The target is a DUF433 domain-containing protein from an unclassified Symploca.

Target sequence: MSTTQVSIEHISIDPEIRFGKPCIQGTRIAVIDIVNCYLKMEESLEKIAKDYDLSLASVHAAMTYYYDHREELETRRAEGELFALEFAQDNPSLLQEKLRKFKSK

Starting minibinder sequence: MTKKEVDKIIKEIKIFIEKELKSDEPDVDEMYDLLDIFNNLIDIADKSKNEELFNFALKQIKKLKKIIKKAAQ

Co-folded model of the target and the binder:
């Protein structure tokens, strides 16, 4: 009897969705959205699943994906932090550019 | 960019989010864009031990999640 490897598919990458961030398949909910809720906001995985109308399995898959790809995802988070650093340092040139849409409406 | 100008932008974001929270047809693309901004901001605030900024970002993320959930229904 041999070991059968199974695949658990809950995460997808589509360059047109969330700028290619890993997301729960069929949604625009990114792995990093779930990670922030769980690790930074200290929400339970059950609450996260309820808030986003996701299966608990998908939420656990997002955490598994994060731990399996932690270095890559933290590097991408650090790149996004350039905008947040400008915001926090009262020099929001990049943030101001992104927010210009709100003023034009 | 001055602190006064930053405060003005923050006020406009807060007004926009409150408007979208009450909307029957929120701009979902903009809600995800703002979610990205505040996800990064909460991480920076946590790392720098800036409690005021952390609580601000937390509050906005909670509102964005409500808007997103409502739009998905």
């Amino acid at each position: 009897m041999s070991t059968t490897q199974v695949s658990i598919e809950h995460i997808s990458i589509d360059p047109e969705i969330r700028f290619g961030k890993p997301c729960i398949q069929g949604t625009r909910i990114a792995v990093i959205d779930i990670v922030n809720c769980y690790l930074k906001m200290e929400e339970s995985l059950e609450k996260i699943a309820k808030d986003y109308d996701l299966s608990l399995a998908s939420v656990h898959a997002a955490m598994t994906y994060y731990y399996d790809h932690r270095e890559e995802l933290e590097t991408r988070r650090a790149e996004g932090e350039l905008f947040a650093l400008e915001f926090a340092q009262d020099n929001p040139s990049l943030l101001q550019e992104k927010l210009r849409k709100f003023k034009s409406k | 960019m001055t602190k006064k100008e930053v405060d003005k932008i923050i006020k406009e974001i807060k007004i926009f989010i409150e408007k979208e929270l009450k909307s029957d047809e929120p701009d979902v693309d903009e809600m995800y864009d703002l979610l990205d901004i505040f996800n990064n901001l909460i991480d920076i605030a946590d790392k720098s031990k800036n409690e005021e900024l952390f609580n601000f970002a937390l509050k906005q993320i909670k509102k964005l999640k409500k808007i997103i959930k409502k739009a998905a229904q």

All structures and binding outcomes below were computed, and none was measured.

## Mutant 1

I10S, L35I, D43L and F54R were applied to the starting binder. In helix 2, L35 lay against target D33, and D43 formed salt bridges with target K40 and R77. I10 and F54 only grazed target F87 and K40, respectively. With these edits, predicted affinity fell sharply. No reliable pose emerged. Losing the D43 charge may have contributed, although no edit was tested separately.

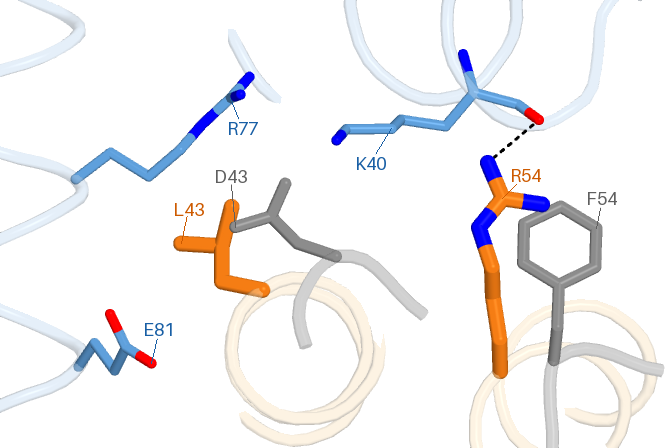
D43L and F54R beside target K40, R77 and E81, with old side chains gray, new ones orange and target residues blue. Here and below, any dashes link polar atoms that lie close in one sampled model; only those that persist from model to model count as bonds in the text.

## Mutant 2

Y32A replaced a helix 2 tyrosine that rested on target R18 and R28. Taken alone, this edit was predicted to weaken binding greatly. The binder could not be placed with confidence, suggesting that these arginines needed a broad side chain to lie against.

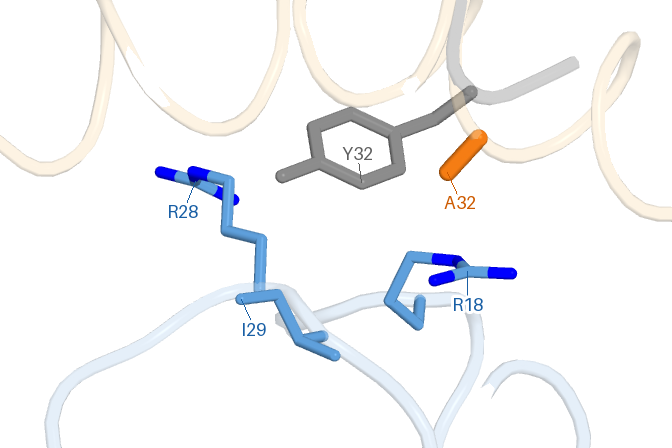
Y32A with target R18, R28 and I29.

## Mutant 3

This mutant combined I13Q, K47R and K69Y. Binder I13 had touched target L99, binder K47 had paired with target E81, and binder K69 had met target D51 and hydrogen-bonded to the K50 backbone. The result was a far looser predicted binder than the starting design. Without a dependable pose, the loss could not be traced to any one edit.

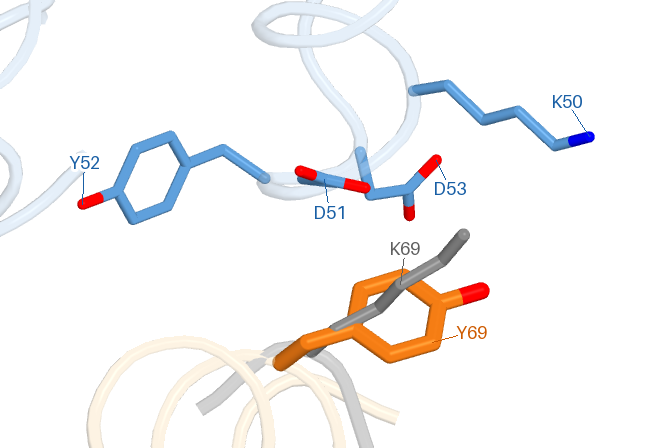
K69Y with target K50, D51, Y52 and D53.

## Mutant 4

Y32F removed only the hydroxyl from the ring lying on target R18 and R28. The edit appeared to leave modelled affinity higher, and this mutant became the current lead. F32 retained both arginine contacts and also reached target I29, whose nonpolar side chain probably suited a ring without a hydroxyl.

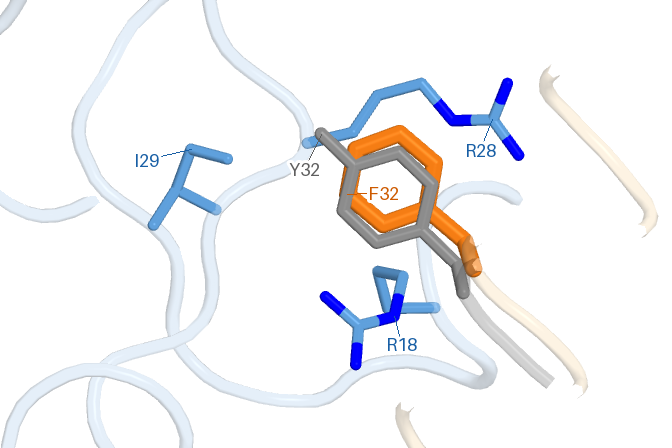
Y32F with target R18, R28 and I29.

## Mutant 5

F16H, K62R and K69L were added to the current lead. F16, in helix 1, had touched target F102; in helix 3, K62 had touched target M41, and K69 target K50 and D51. The edits made predicted binding stronger, and all were carried forward. H16 and R62 kept the same partners, while L69 exchanged the K50 hydrogen bond for packing on Y52. The pose shifted, bringing binder I42 and F54 against target K40. Added nonpolar contact may have helped, but the contributions were not separated.

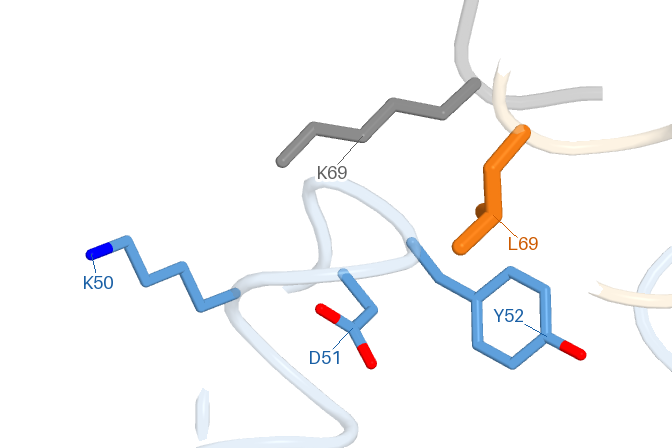
K69L with target K50, D51 and Y52.

## Mutant 6

The edits were D27Y, D36P and I42L. Binder D27, in a loop, had brushed target K105, D36 had formed salt bridges with target R18 and K21, and I42 had rested on target K40. Once they were introduced, computed affinity dropped steeply. No credible pose was found. D36P was a plausible cause, since proline both removes the charge and disrupts helical hydrogen bonding.

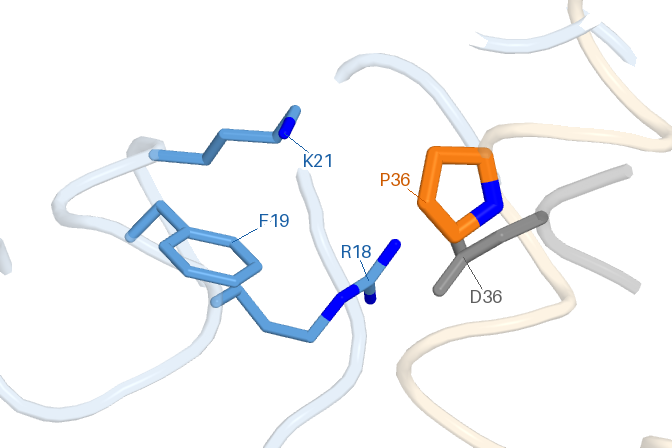
D36P with target R18, F19 and K21.

## Mutant 7

P26V altered a binder loop residue with no persistent target contact. On its own, it gave a variant expected to bind less tightly than the current lead. V26 made no lasting contact either, and small gains and losses elsewhere did not explain the result. Proline may have stiffened the loop before helix 2.

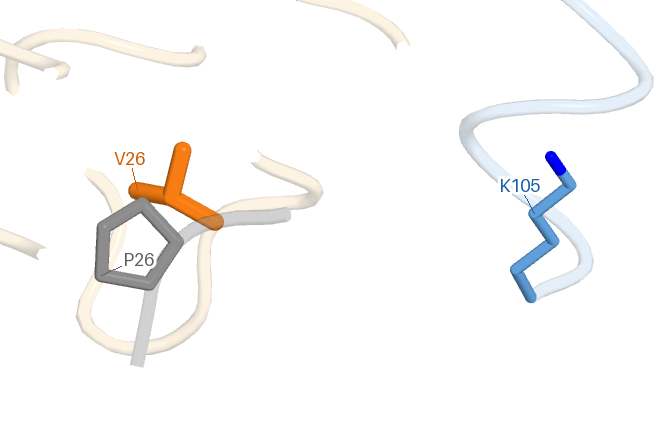
P26V with target K105.

## Mutant 8

I42L and L58A changed residues in helices 2 and 3 that touched target K40 and M41, respectively. The resulting binder was predicted to be tighter and became the current lead. In a shifted pose, L42 spanned target N36, K40 and M41, while A58 still touched M41. Leucine's different branching and the room left by alanine may together have improved the fit.

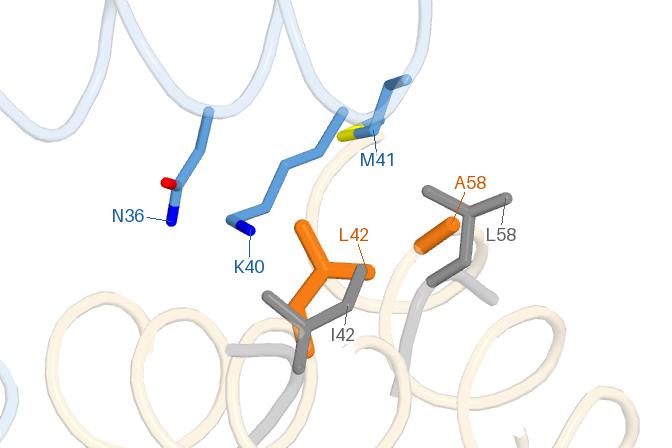
I42L and L58A with target N36, K40 and M41.

## Mutant 9

L34M and L42G both lay in helix 2, where L34 touched target F102 and L42 covered target N36, K40 and M41. The pair seemed to leave predicted affinity lower. M34 preserved the F102 contact, but G42 had no stable partner. The missing leucine side chain was the likelier cause, and glycine may also have loosened the helix.

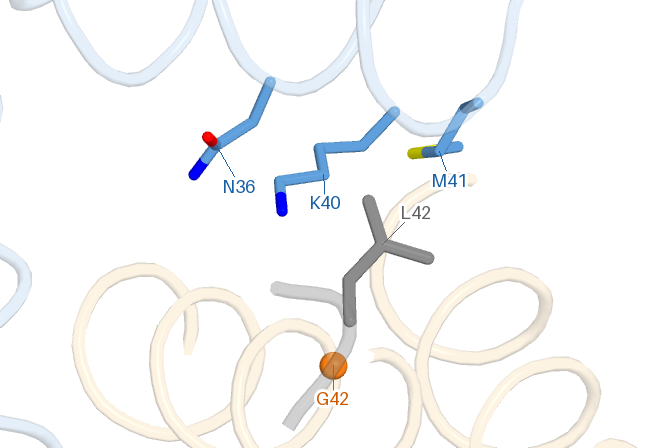
L42G with target N36, K40 and M41.

## Mutant 10

L35V shortened the residue against target D33, and D36N neutralized the partner of target R18 and K21. These edits made modelled binding much weaker. The pose became uncertain. Asparagine keeps roughly the shape of aspartate, so the lost charge was a reasonable suspect, though valine's poor helix propensity could also have mattered.

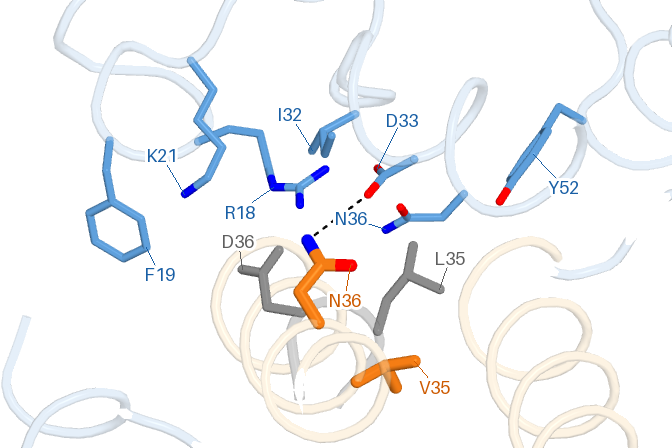
D36N and L35V with target R18, K21, D33 and neighboring residues.

## Mutant 11

E30V and L35I replaced helix 2 residues that lay against target F102 and D33, respectively. With both in the binder, predicted affinity fell. The pose moved: V30 met target K103, and I35 only skimmed R18, D33 and Y52. Both new residues branch close to the backbone, which may have suited this helix poorly.

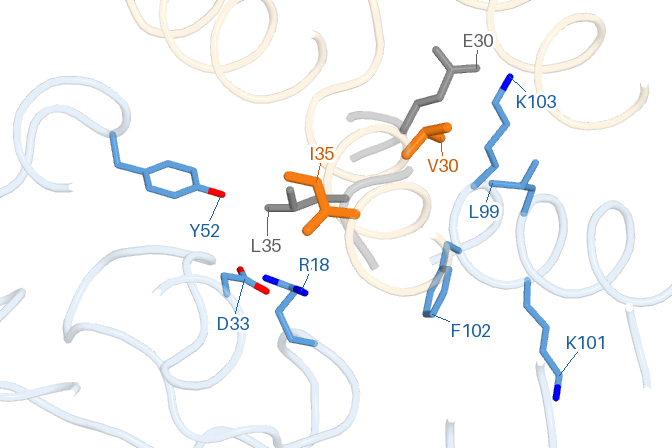
L35I and E30V with target R18, D33, Y52, F102, K103 and neighboring residues.

## Mutant 12

N40G removed a helix 2 side chain that touched target E81. By itself, the variant was predicted to bind about as tightly as the current lead, and it was not adopted. G40 scarcely reached E81, while binder D43 gained a hydrogen bond to target N36. The asparagine contact appeared dispensable.

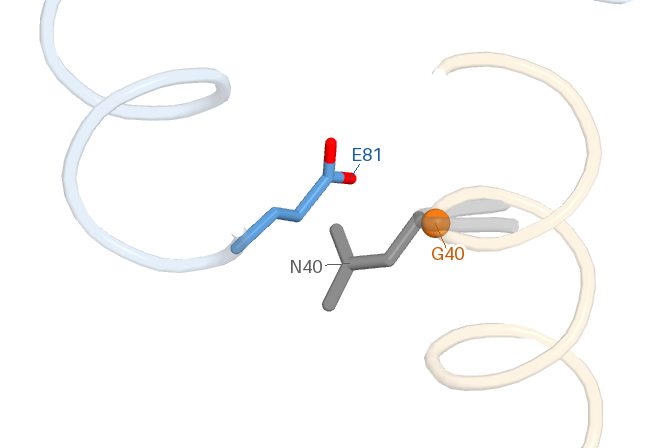
N40G with target E81.

## Mutant 13

M1R, F32L and L69I were evaluated together. Binder M1 had touched target P92 and L95, F32 had covered target R18, R28 and I29, and L69 had met target D51 and D53. The product was a much looser predicted binder than the current lead. R1 made no consistent contact, L32 lost I29, and I69 lay on D51 and Y52. As with Y32A, losing the ring was a plausible, here unisolated, cause.

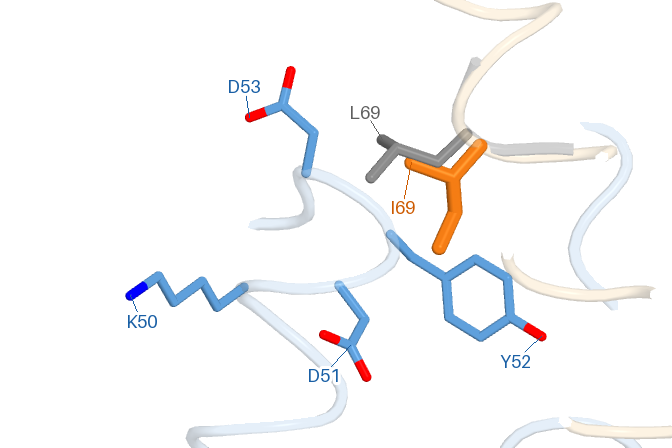
L69I with target K50, D51, Y52 and D53.

## Mutant 14

This mutant carried E12N, V28I, N40G and I44V. In helix 1, E12 had formed a salt bridge with target K103. In helix 2, V28 had grazed target R28, N40 had touched E81, and I44 had touched E81 and L85. The set appeared to leave computed affinity higher, and the mutant became the current lead.

The pose changed, with N12 hydrogen-bonding to the target A88 backbone, binder I9 meeting target A88 and Q89, and binder H16 meeting target P92. I28 and V44 kept their partners, and G40 made only faint contacts. The new seating of helix 1 may explain the gain, though only N40G had been tested alone, with little effect.

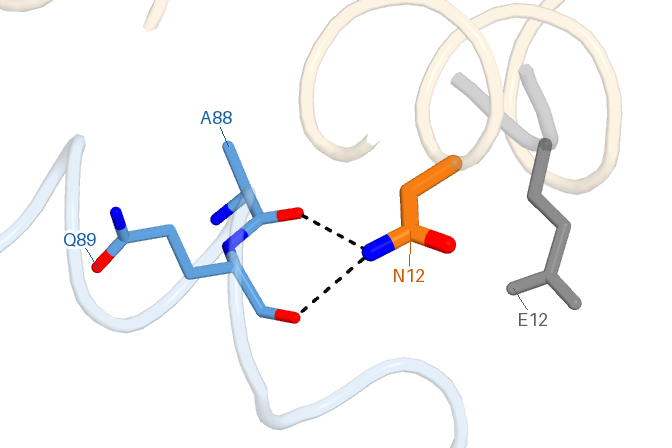
E12N with target A88 and Q89, the old binder overlaid on the new pose.

## Mutant 15

E30P, F32R and G40A all fell in helix 2. E30 had no regular partner, F32 covered target R18, R28 and I29, and G40 lightly touched target G80, E81 and A84. The edits made predicted binding far weaker. No trustworthy pose remained. R32 would have faced like-charged arginines, and P30 may have distorted the helix.

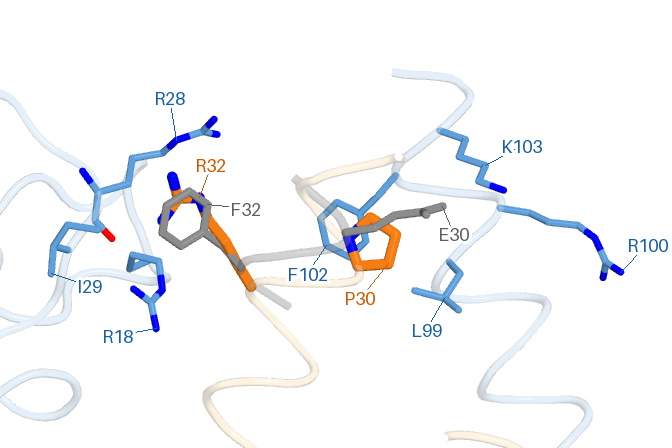
E30P and F32R with target R18, R28, I29 and nearby residues, the variant overlaid on the earlier pose.

## Mutant 16

N12E, I13E, I17V and A58L were combined. Binder N12 had bonded to the target A88 backbone, I13 had touched target F87, I17 had touched F87 and L95, and A58 had touched M41. On making these edits, modelled affinity fell substantially. The pose shifted, and E12, E13 and V17 all lacked stable contacts, while L58 still met M41. Charged or shorter side chains probably matched the nonpolar surface around F87 poorly.

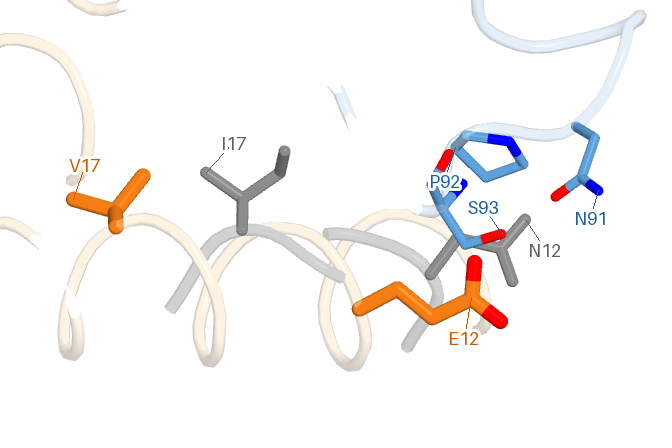
I17V and N12E with target N91, P92 and S93, the old binder overlaid on the new pose.

## Mutant 17

E5K reversed the charge of a helix 1 residue with no sustained target contact. Taken alone, it was expected to bind about as tightly as the current lead, and it was not retained. K5 reached target Q89, but this contact apparently added little.

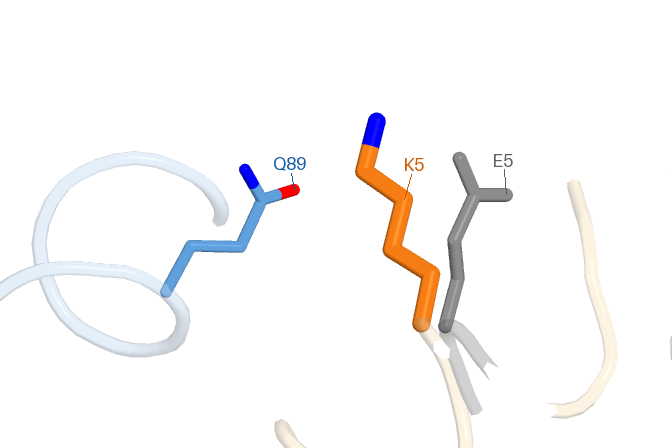
E5K with target Q89.

## Mutant 18

The edits were L34M, D36L, R62L and K65E. Binder L34 had no steady partner, and D36 paired with target R18 and K21. R62 touched target M41 and paired with E43, while K65 paired with target E43 and D51 and lay on C37 and Y52. The resulting binder was predicted to be far looser. Its placement was unresolved. The edits removed complementary charges at separate sites, and E65 would probably have been repelled by the target's acidic residues.

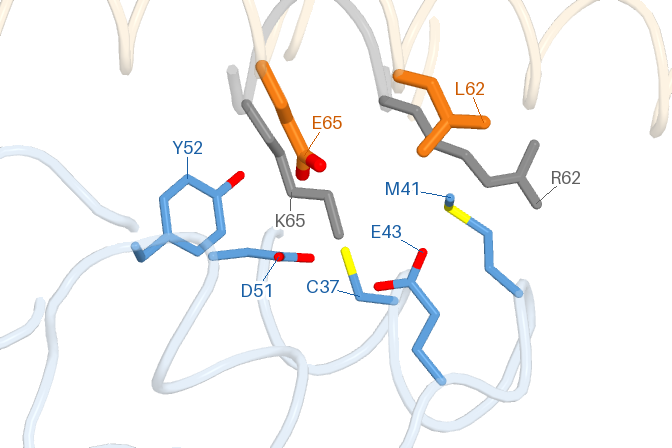
K65E and R62L with target C37, M41, E43, D51 and Y52, the variant overlaid on the earlier pose.

## Mutant 19

N12L replaced the hydrogen-bond partner of the target A88 backbone, and E20Q changed a helix 1 residue with no lasting target contact. The pair seemed to leave predicted affinity lower. Q20 also lacked a partner, while L12 met target K103 as helix 1 moved from A88, Q89 and P92 back toward L99 and F102. The asparagine hydrogen bond may therefore have helped hold the newer seating.

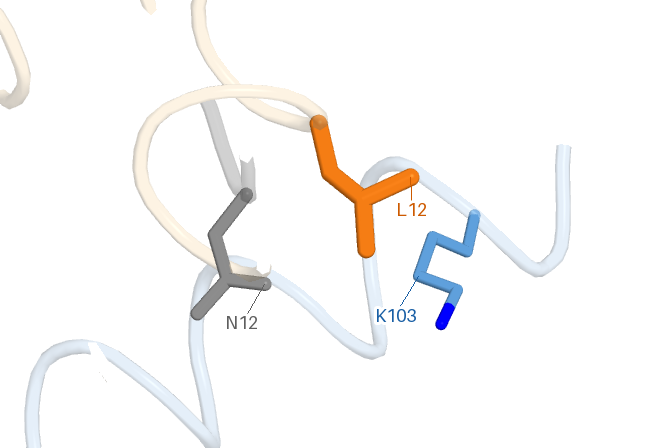
N12L with target K103, the old binder overlaid on the new pose.

## Final design and target preferences

Mutant 14 was the best design overall, with a confidently modelled interface and far stronger predicted binding than the start. It carried E12N, F16H, V28I, Y32F, N40G, I42L, I44V, L58A, K62R and K69L.

Final sequence: MTKKEVDKIIKNIKIHIEKELKSDEPDIDEMFDLLDIFNGLLDVADKSKNEELFNFAAKQIRKLKKIILKAAQ

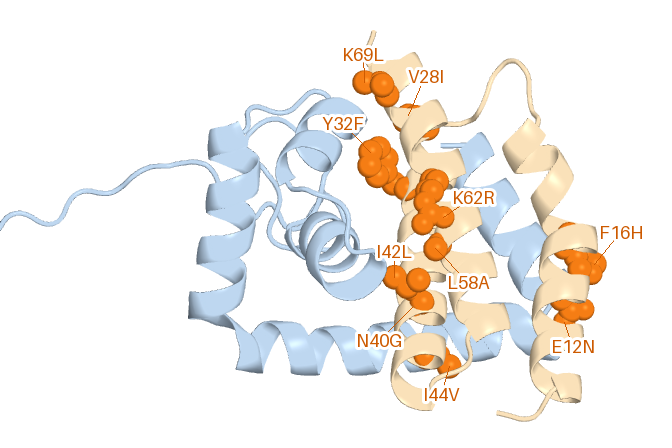
The final complex, with the target pale blue, the binder pale orange and side chains differing from the start as orange spheres.

The predictions favored an aromatic ring at binder position 32, preferably phenylalanine, against target R18, R28 and I29. This was the clearest preference, supported by single edits. They also favored leucine at binder 42 over target N36, K40 and M41, accompanied by alanine at 58. In helix 1, the preferred arrangement placed binder N12 at the target A88 backbone, with nonpolar I13 and I17 against target F87.

The favored designs kept complementary charges: binder D36 against target R18 and K21, binder D43 against target K40 and R77, and binder R62 and K65 against the acidic patch of target E43 and D51. Evidence for these came from combined edits and was less direct. Binder positions 5 and 40 tolerated the single edits tried.

The predictions disfavored losing the ring at binder 32 or replacing P26 with valine. Less certainly, they argued against removing those charges, putting proline in helix 2, using valine or isoleucine at 35, glycine at 42, or a polar side chain at 13.